# Nanobody design against proteasome assembly chaperone 3

The starting design was a nanobody that lay across a helix and the neighbouring strands of its target, proteasome assembly chaperone 3. All structures and binding outcomes here were computed, with no laboratory measurement behind them.

Target sequence: MESSVQHFPVTHKECSVVIKGNKTDMVISGYDDHFLVIATQIGSMGTILHARFSMMYSAFVARKDESLSIHPTFNVSVIFGKRDEPMLVACARQLIEHISTSGSSKPLVLSLGLQDHSSETLRGVVSAVTANRVW

Starting nanobody: EVQLVESGGGVVQPGGSLRLSCAASGFTFSDIYMSWVRQAPGKGPEWVSWINFDGIAKFYADSVKGRFTISRDNSKNTLYLQMNSLRPEDTALYYCATDDQDEGILESSSQGTLVTVSS

Predicted starting complex, target first:
């Protein structure tokens, strides 16, 4: 029903910070089924990434043996934008790690419209998001 | 060459505590996610705990949550596992492992350190 979607509170924060000399506008929102984080220095969405946590069997390789062990897995994919951006993937992965450690199983949708993808800029984004987290 | 050397295992009574260490060399430790894995006699490996590269994000298997604490000291290239309130079912050979989230692989070439919990 149309009305039920709009009646649930969305945990929502907006902020603006300066990262590496660039004004960075941020939206951090918690929905019933996901978190949304937007960080833009360019006034547009930039690259959109999806990150999720799951418990999955993964290969364990020890000395001459290979076996499977269940452990936490953090999957990141690019929904929109250039896919060869490892620093953006690392940013999304770090954020979903923090979300999952807080006890939430919700996935993250991350929109990054940044002037540069340097480690300084991405550390600044992670720090600002963490300071304003809704999880 | 990547090297991981575990220490701190031993025999302890139920309810006791041990602190395991894992000394790492041959790679940039501060860039790598790490896990503790254990293997009880006659069983397959069981993931125990995970820590991200800067030590802020940590995760635990349900069987050890609240009793075990993972930590790392990147200045000493060392990973730790503080094990409290030990139980007989914690008896196992404990290994540290590098965790490649992109490949979904836990890797260890180490011998591990034995923890025996018995009265």
């Amino acid at each position: 029903m149309e009305s039920s979607v709009q009646h649930f509170p969305v945990t929502h924060k907006e902020c603006s910070v300066v990262i590496k000399g660039n004004k960075t506008d941020m939206v951090i929102s918690g929905y019933d089924d996901h978190f949304l984080v937007i960080a833009t220095q360019i006034g547009s969405m930039g690259t959109i990434l999806h990150a999720r946590f799951s418990m999955m069997y993964s290969a364990f390789v020890a000395r001459k043996d290979e076996s499977l062990s269940i452990h936490p897995t953090f999957n990141v994919s690019v929904i929109f934008g250039k896919r060869d951006e490892p620093m953006l993937v690392a940013c999304a992965r770090q954020l979903i790690e923090h979300i999952s450690t807080s006890g939430s199983s919700k996935p993250l949708v991350l929109s990054l419209g940044l002037q540069d993808h340097s480690s300084e800029t991405l550390r600044g984004v992670v720090s600002a998001v963490t300071a304003n987290r809704v999880w | 060459e990547v090297q991981l050397v575990e220490s701190g295992g031993g025999v302890v009574q139920p309810g006791g505590s041990l602190r395991l260490s894992c000394a790492a060399s041959g790679f940039t430790f501060s860039d790598i996610y790490m896990s503790w894995v254990r293997q009880a006699p006659g069983k397959g490996p069981e993931w125990v705990s995970w820590i991200n590269f800067d030590g802020i994000a940590k995760f635990y298997a349900d069987s050890v949550k609240g009793r075990f604490t993972i930590s790392r000291d990147n200045s000493k290239n060392t990973l730790y596992l503080q094990m409290n309130s030990l139980r007989p079912e914690d008896t196992a050979l404990y290994y540290c492992a590098t965790d490649d989230q992109d490949e979904g692989i836990l890797e260890s070439s180490s011998q591990g350190t034995l923890v025996t919990v018995s009265s």

Residues are numbered sequentially along each chain, not by an antibody scheme. Binder Tyr33, Trp50 and Asn52 gathered around Glu97 on the target helix, and binder Asp102 formed a salt bridge with target Arg93. The nanobody's framework residues Val37, Pro45 and Trp47 rested on the strands, to which its CDR3 loop made backbone hydrogen bonds. Each step made one change to the parent, the best design up to that point.

## Step 1: Ser108 to Tyr

Changing Ser108 to Tyr, at the end of CDR3, gave a design predicted to bind more tightly, and it became the parent. Serine had touched target Phe60 and made backbone hydrogen bonds with Val61 and Arg63, whereas tyrosine held no lasting contact. Elsewhere, binder Gln39 gained a hydrogen bond to target Asp65 and binder Pro45 reached target Ala62 and Asp65, while CDR3 lost bonds to the target's Ala59 and Phe74. The benefit may have come from a shift in how the nanobody sat.

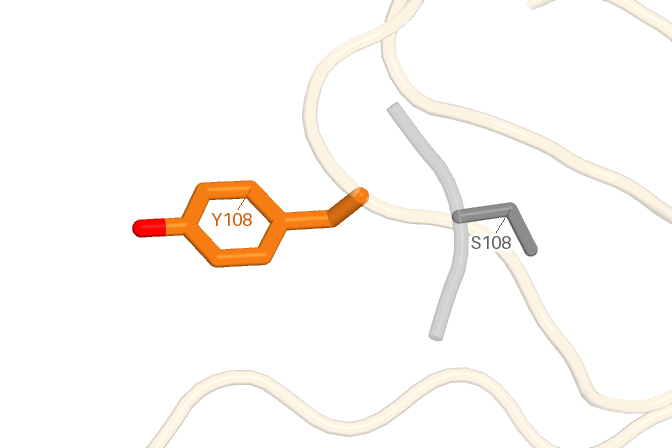
Ser108 to Tyr, with the old binder laid onto the new pose, the old side chain gray and the new one orange; target residues, blue in close-ups, are too distant to appear here. Throughout, dashed lines are the polar contacts of just the one model drawn; the text goes by what most predictions agree on, which may be fewer bonds.

## Step 2: Phe53 to Asp

With binder Phe53 changed to Asp in CDR2, the nanobody was predicted to bind far more weakly. The ring had rested against Gln94 of the target helix. The variant could not be placed reliably on the target, so loss of that packing is only a possible explanation.

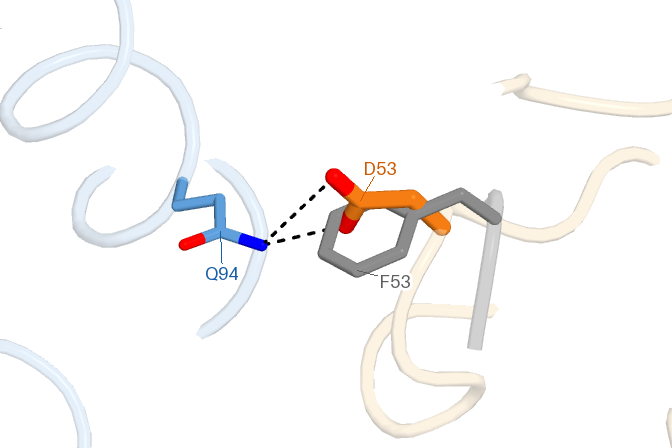
Binder Phe53 to Asp, beside target Gln94.

## Step 3: Ile56 to Thr

Ile56 to Thr, also in CDR2, was predicted to bind more weakly than the parent. Isoleucine had only grazed target His98, and threonine hydrogen-bonded to it. However, the framework contacts with target Ala62 and Asp65 gained in step 1 disappeared, which may have outweighed the new interactions.

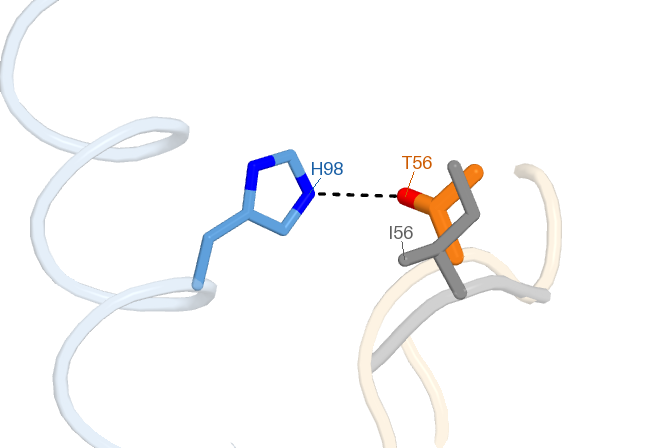
Ile56 to Thr, beside target His98.

## Step 4: Leu106 to Lys

The CDR3 change Leu106 to Lys weakened predicted binding. Leucine had packed against target Phe60 and Ala62 and bonded to the backbone of Val61. Lysine kept the Phe60 and Val61 contacts and added hydrogen bonds to target Ala59, Ala62 and Ser69, but binder Gly104 lost its bond to Val61. Placing a charge against a largely nonpolar patch probably cost more than the extra bonds returned.

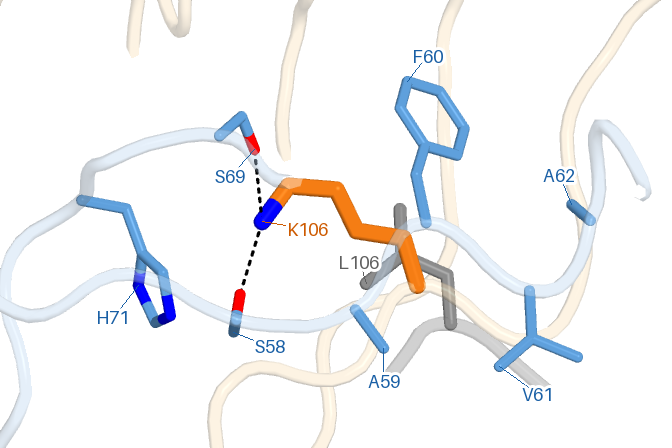
Leu106 to Lys, with target residues including Phe60, Val61, Ala62 and Ser69.

## Step 5: Gln101 to Gly

After Gln101 to Gly in CDR3, the design was predicted to bind more tightly, and the change was carried forward. Glutamine had made only glancing contact with target His71 through Phe74 and with Arg93. Glycine formed a backbone-to-backbone hydrogen bond with target Phe74. Removing the side chain may have given the loop the room or flexibility to meet that strand.

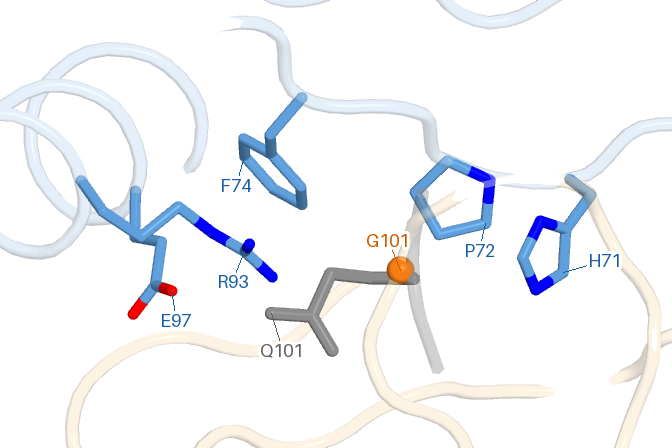
Gln101 to Gly, with target His71, Pro72, Phe74, Arg93 and Glu97.

## Step 6: Ile105 to Arg

Ile105 to Arg left the nanobody predicted to bind more weakly. This CDR3 isoleucine had packed against target Val61, which arginine scarcely reached. A branched hydrocarbon seemed a better partner for valine than a long, charged chain.

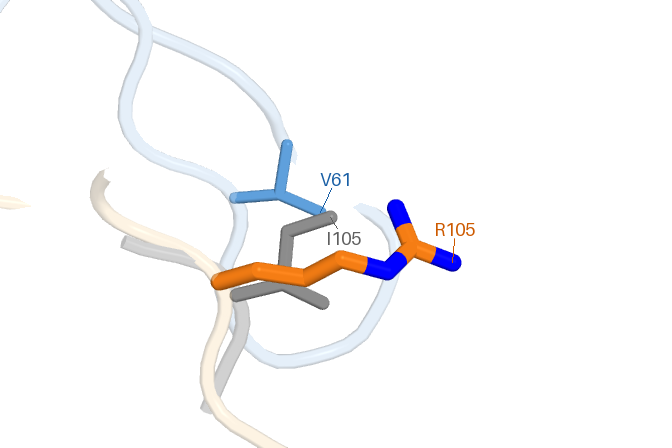
Ile105 to Arg, beside target Val61.

## Step 7: Tyr33 to Arg

The CDR1 change Tyr33 to Arg produced a design predicted to bind far more tightly, and it became the parent. Both side chains lay against target Arg93 and Glu97, but arginine replaced the hydrogen bond to Glu97 with a salt bridge. Binder Asp54 also gained hydrogen bonds to target Gln94 and His98, and binder Pro45 reached target Glu66. Together these gains apparently outweighed the nearby positive charge of Arg93.

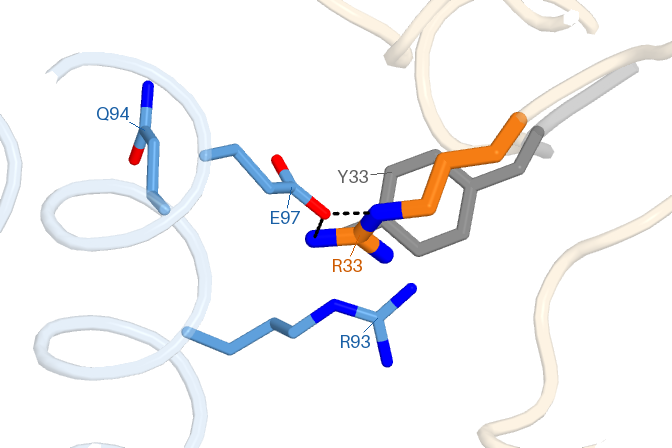
Tyr33 to Arg, with target Arg93, Gln94 and Glu97.

## Step 8: Asn52 to Gln

Lengthening Asn52 to Gln in CDR2 made predicted binding much weaker. Either amide packed against target Glu97 and hydrogen-bonded to it, so the direct contacts did not explain the drop. Binder Asp54 lost its bond to target Gln94, suggesting that the extra methylene disturbed the loop.

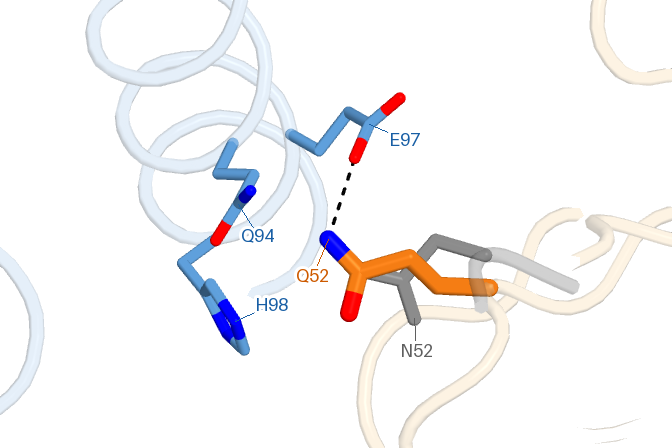
Asn52 to Gln, with target Gln94, Glu97 and His98.

## Step 9: Asp100 to Phe

With Asp100 changed to Phe in CDR3, the design was predicted to bind more weakly. Aspartate had just brushed target Arg93, and phenylalanine found no stable partner. Some electrostatic attraction may have been lost, though such sparse contacts offered little explanation.

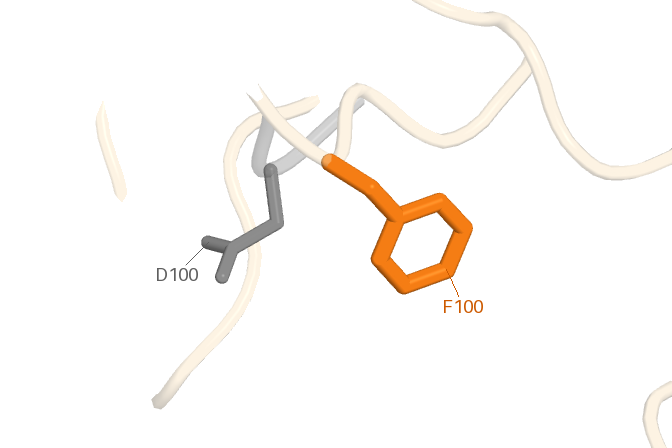
Asp100 to Phe, with no target residue near enough to be drawn.

## Step 10: Trp50 to Arg

Trp50 to Arg, at the start of CDR2, was predicted to bind far more weakly. Tryptophan had spanned target Pro72, Phe74 and Glu97, linking strand and helix. Arginine kept Pro72 and formed a salt bridge with Glu97 but lost Phe74, and the bond from binder Asp54 to target Gln94 also went. A charge pair apparently could not replace the broad aromatic surface.

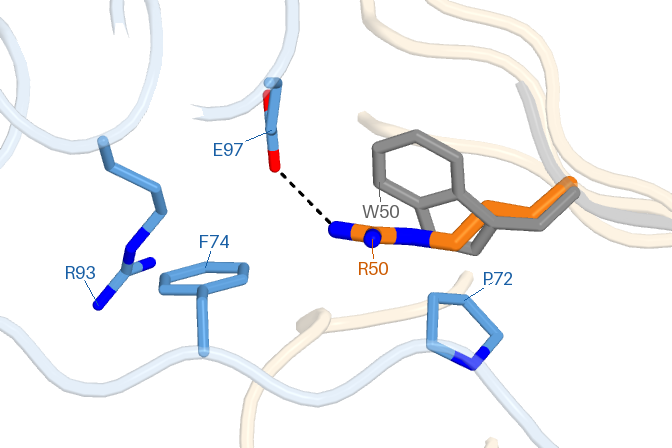
Trp50 to Arg, with target Pro72, Phe74, Arg93 and Glu97.

## Step 11: Phe53 to Trp

Enlarging binder Phe53 to Trp gave weaker predicted binding. Tryptophan still packed against target Gln94 and added a hydrogen bond to it, so the contacts did not account for the result. Taken with step 2, it suggested a preference for a nonpolar ring of modest size.

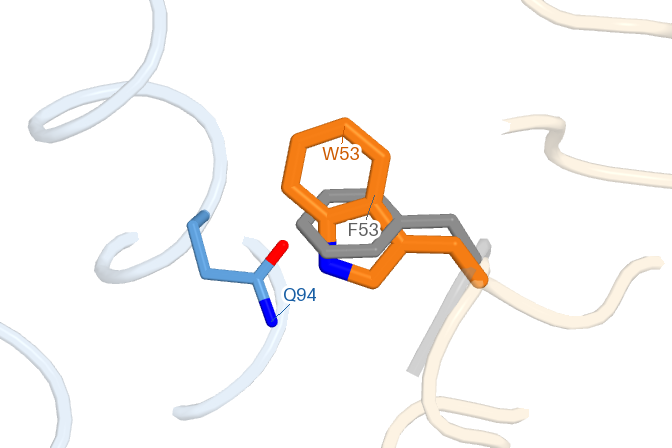
Binder Phe53 to Trp, beside target Gln94.

## Step 12: Asp102 to Ala

Asp102 to Ala in CDR3 was predicted to bind about as tightly as the parent, which was retained. The salt bridge to target Arg93 vanished, and alanine only skimmed target Thr73 and Phe74. The bridge may have contributed little overall, as often happens when water competes for both charges.

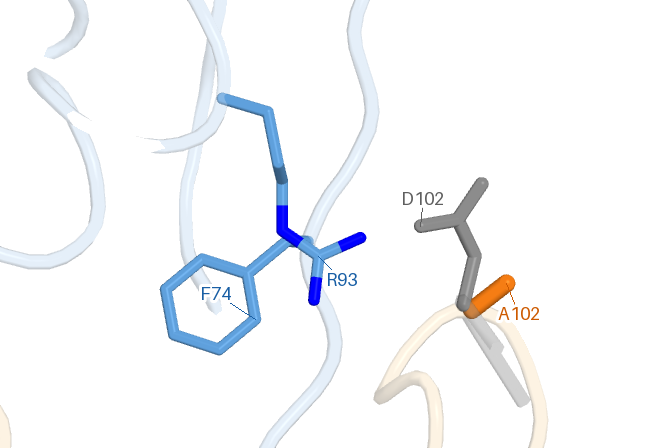
Asp102 to Ala, with target Phe74 and Arg93.

## Step 13: Asp54 to Ser

Once Asp54 was changed to Ser in CDR2, the nanobody was predicted to bind far more weakly. Aspartate had hydrogen-bonded to target Gln94 and His98, while serine held neither, and the backbone bond from binder Lys58 to target Thr101 was lost too. The shorter, neutral side chain probably could not anchor the loop to the helix.

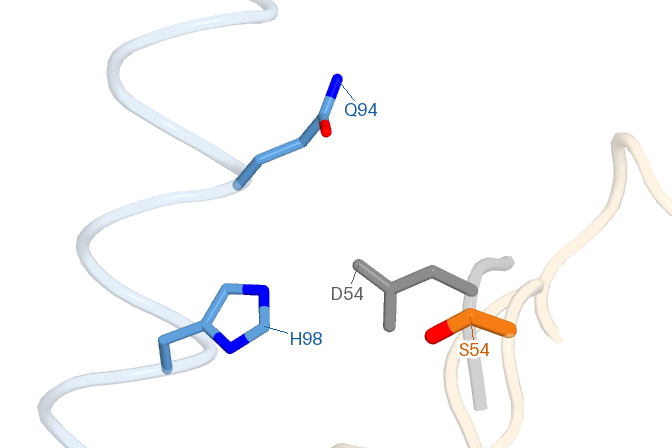
Asp54 to Ser, with target Gln94 and His98.

## Step 14: Phe59 to Trp

Predicted binding weakened sharply with Phe59 to Trp, just after CDR2. Phenylalanine had nestled among the target's Phe53, Met55, Phe74, Ser100 and Thr101, whereas tryptophan packed only against Met55 and Pro72. Binder Ala57 and Lys58 also lost contacts with target Thr101. The larger ring likely did not fit the pocket.

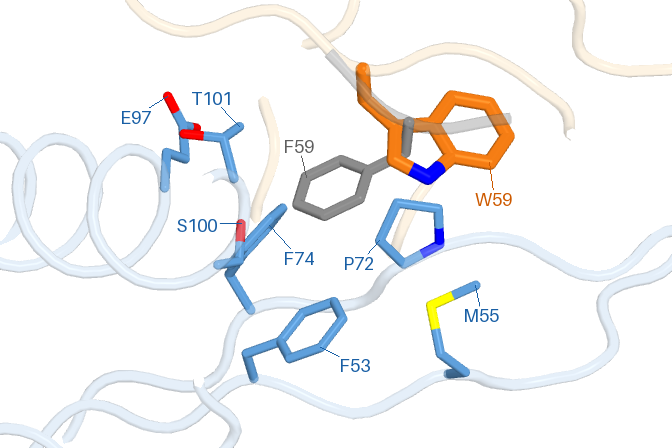
Phe59 to Trp, with target residues including Phe53, Met55, Pro72, Phe74 and Thr101.

## Step 15: Trp50 to Lys

The design carrying Trp50 to Lys was predicted to bind far more weakly. Lysine gave up the packing against target Pro72, Phe74 and Glu97 and brought its positive charge close to target Arg93. As in step 10, loss of the aromatic ring was the likely cause, here perhaps compounded by repulsion.

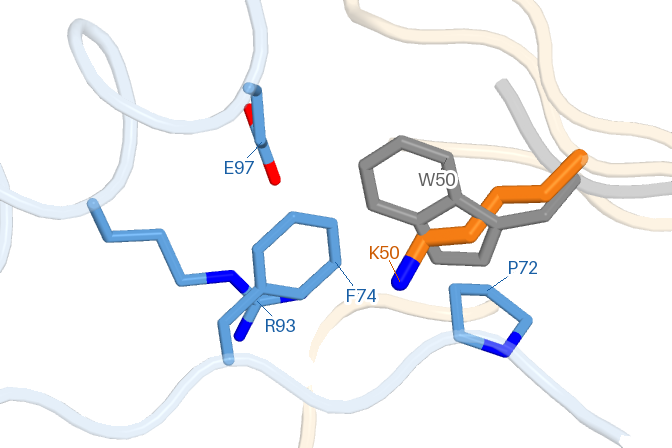
Trp50 to Lys, with target Pro72, Phe74, Arg93 and Glu97.

## Step 16: Gly104 to Phe

Changing Gly104 to Phe in CDR3 led to much weaker predicted binding. Glycine had made a backbone hydrogen bond with target Val61, which phenylalanine traded for packing against target Ala59, Phe60 and His71. Binder Phe59 also lost contact with target Phe74. The added bulk may have pushed the loop out of its pairing with the strand.

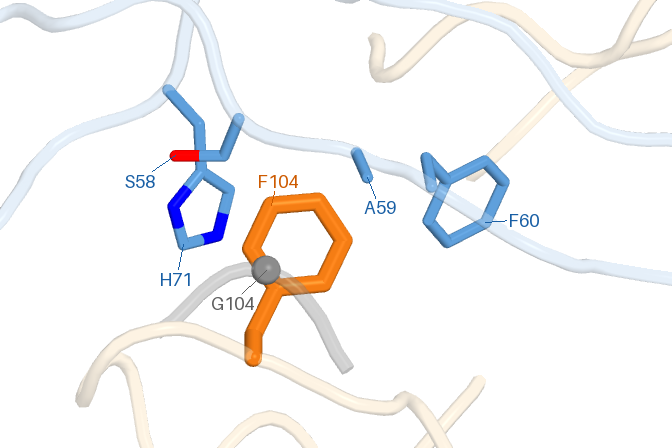
Gly104 to Phe, with target Ser58, Ala59, Phe60 and His71.

## The final design and what the target favors

The best design combined Ser108 to Tyr, Gln101 to Gly and Tyr33 to Arg. It was predicted to bind far more tightly than the start, with a confidently modelled interface.

Final nanobody: EVQLVESGGGVVQPGGSLRLSCAASGFTFSDIRMSWVRQAPGKGPEWVSWINFDGIAKFYADSVKGRFTISRDNSKNTLYLQMNSLRPEDTALYYCATDDGDEGILEYSSQGTLVTVSS

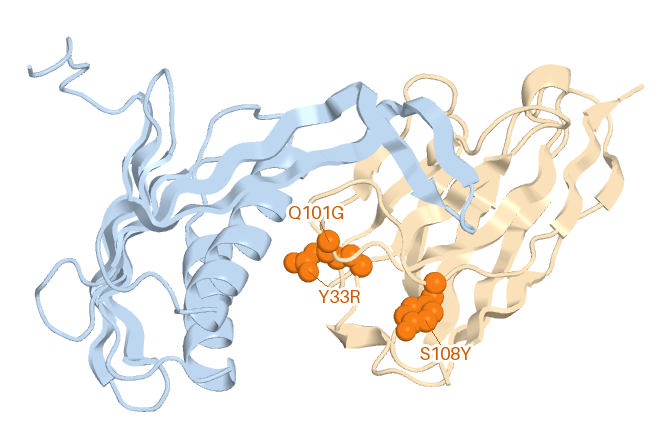
The final complex, with the target pale blue, the binder pale orange and the side chains that differ from the start as orange spheres.

At the target helix, the predictions favored binder Arg33 paired with target Glu97, the short amide of binder Asn52 beside it, and binder Asp54 bridging target Gln94 and His98. The binder's aromatic residues Trp50, Phe53 and Phe59 each fared better than every replacement tried.

Along the target strands, they favored glycine at binder positions 101 and 104, where the backbone bonded to target Phe74 and Val61, and aliphatic side chains at binder positions 105 and 106, against target Val61 and Phe60. Binder Tyr108 seemed to help indirectly. Framework Pro45 and Trp47 made broad contacts but were never varied, while binder Asp102 tolerated alanine.

The changes to avoid, by these predictions, were putting charges in place of hydrophobic packing, enlarging binder residues 52, 53, 59 or 104, and removing the carboxylate at 54. A new hydrogen bond or salt bridge was not enough when the surrounding contacts suffered.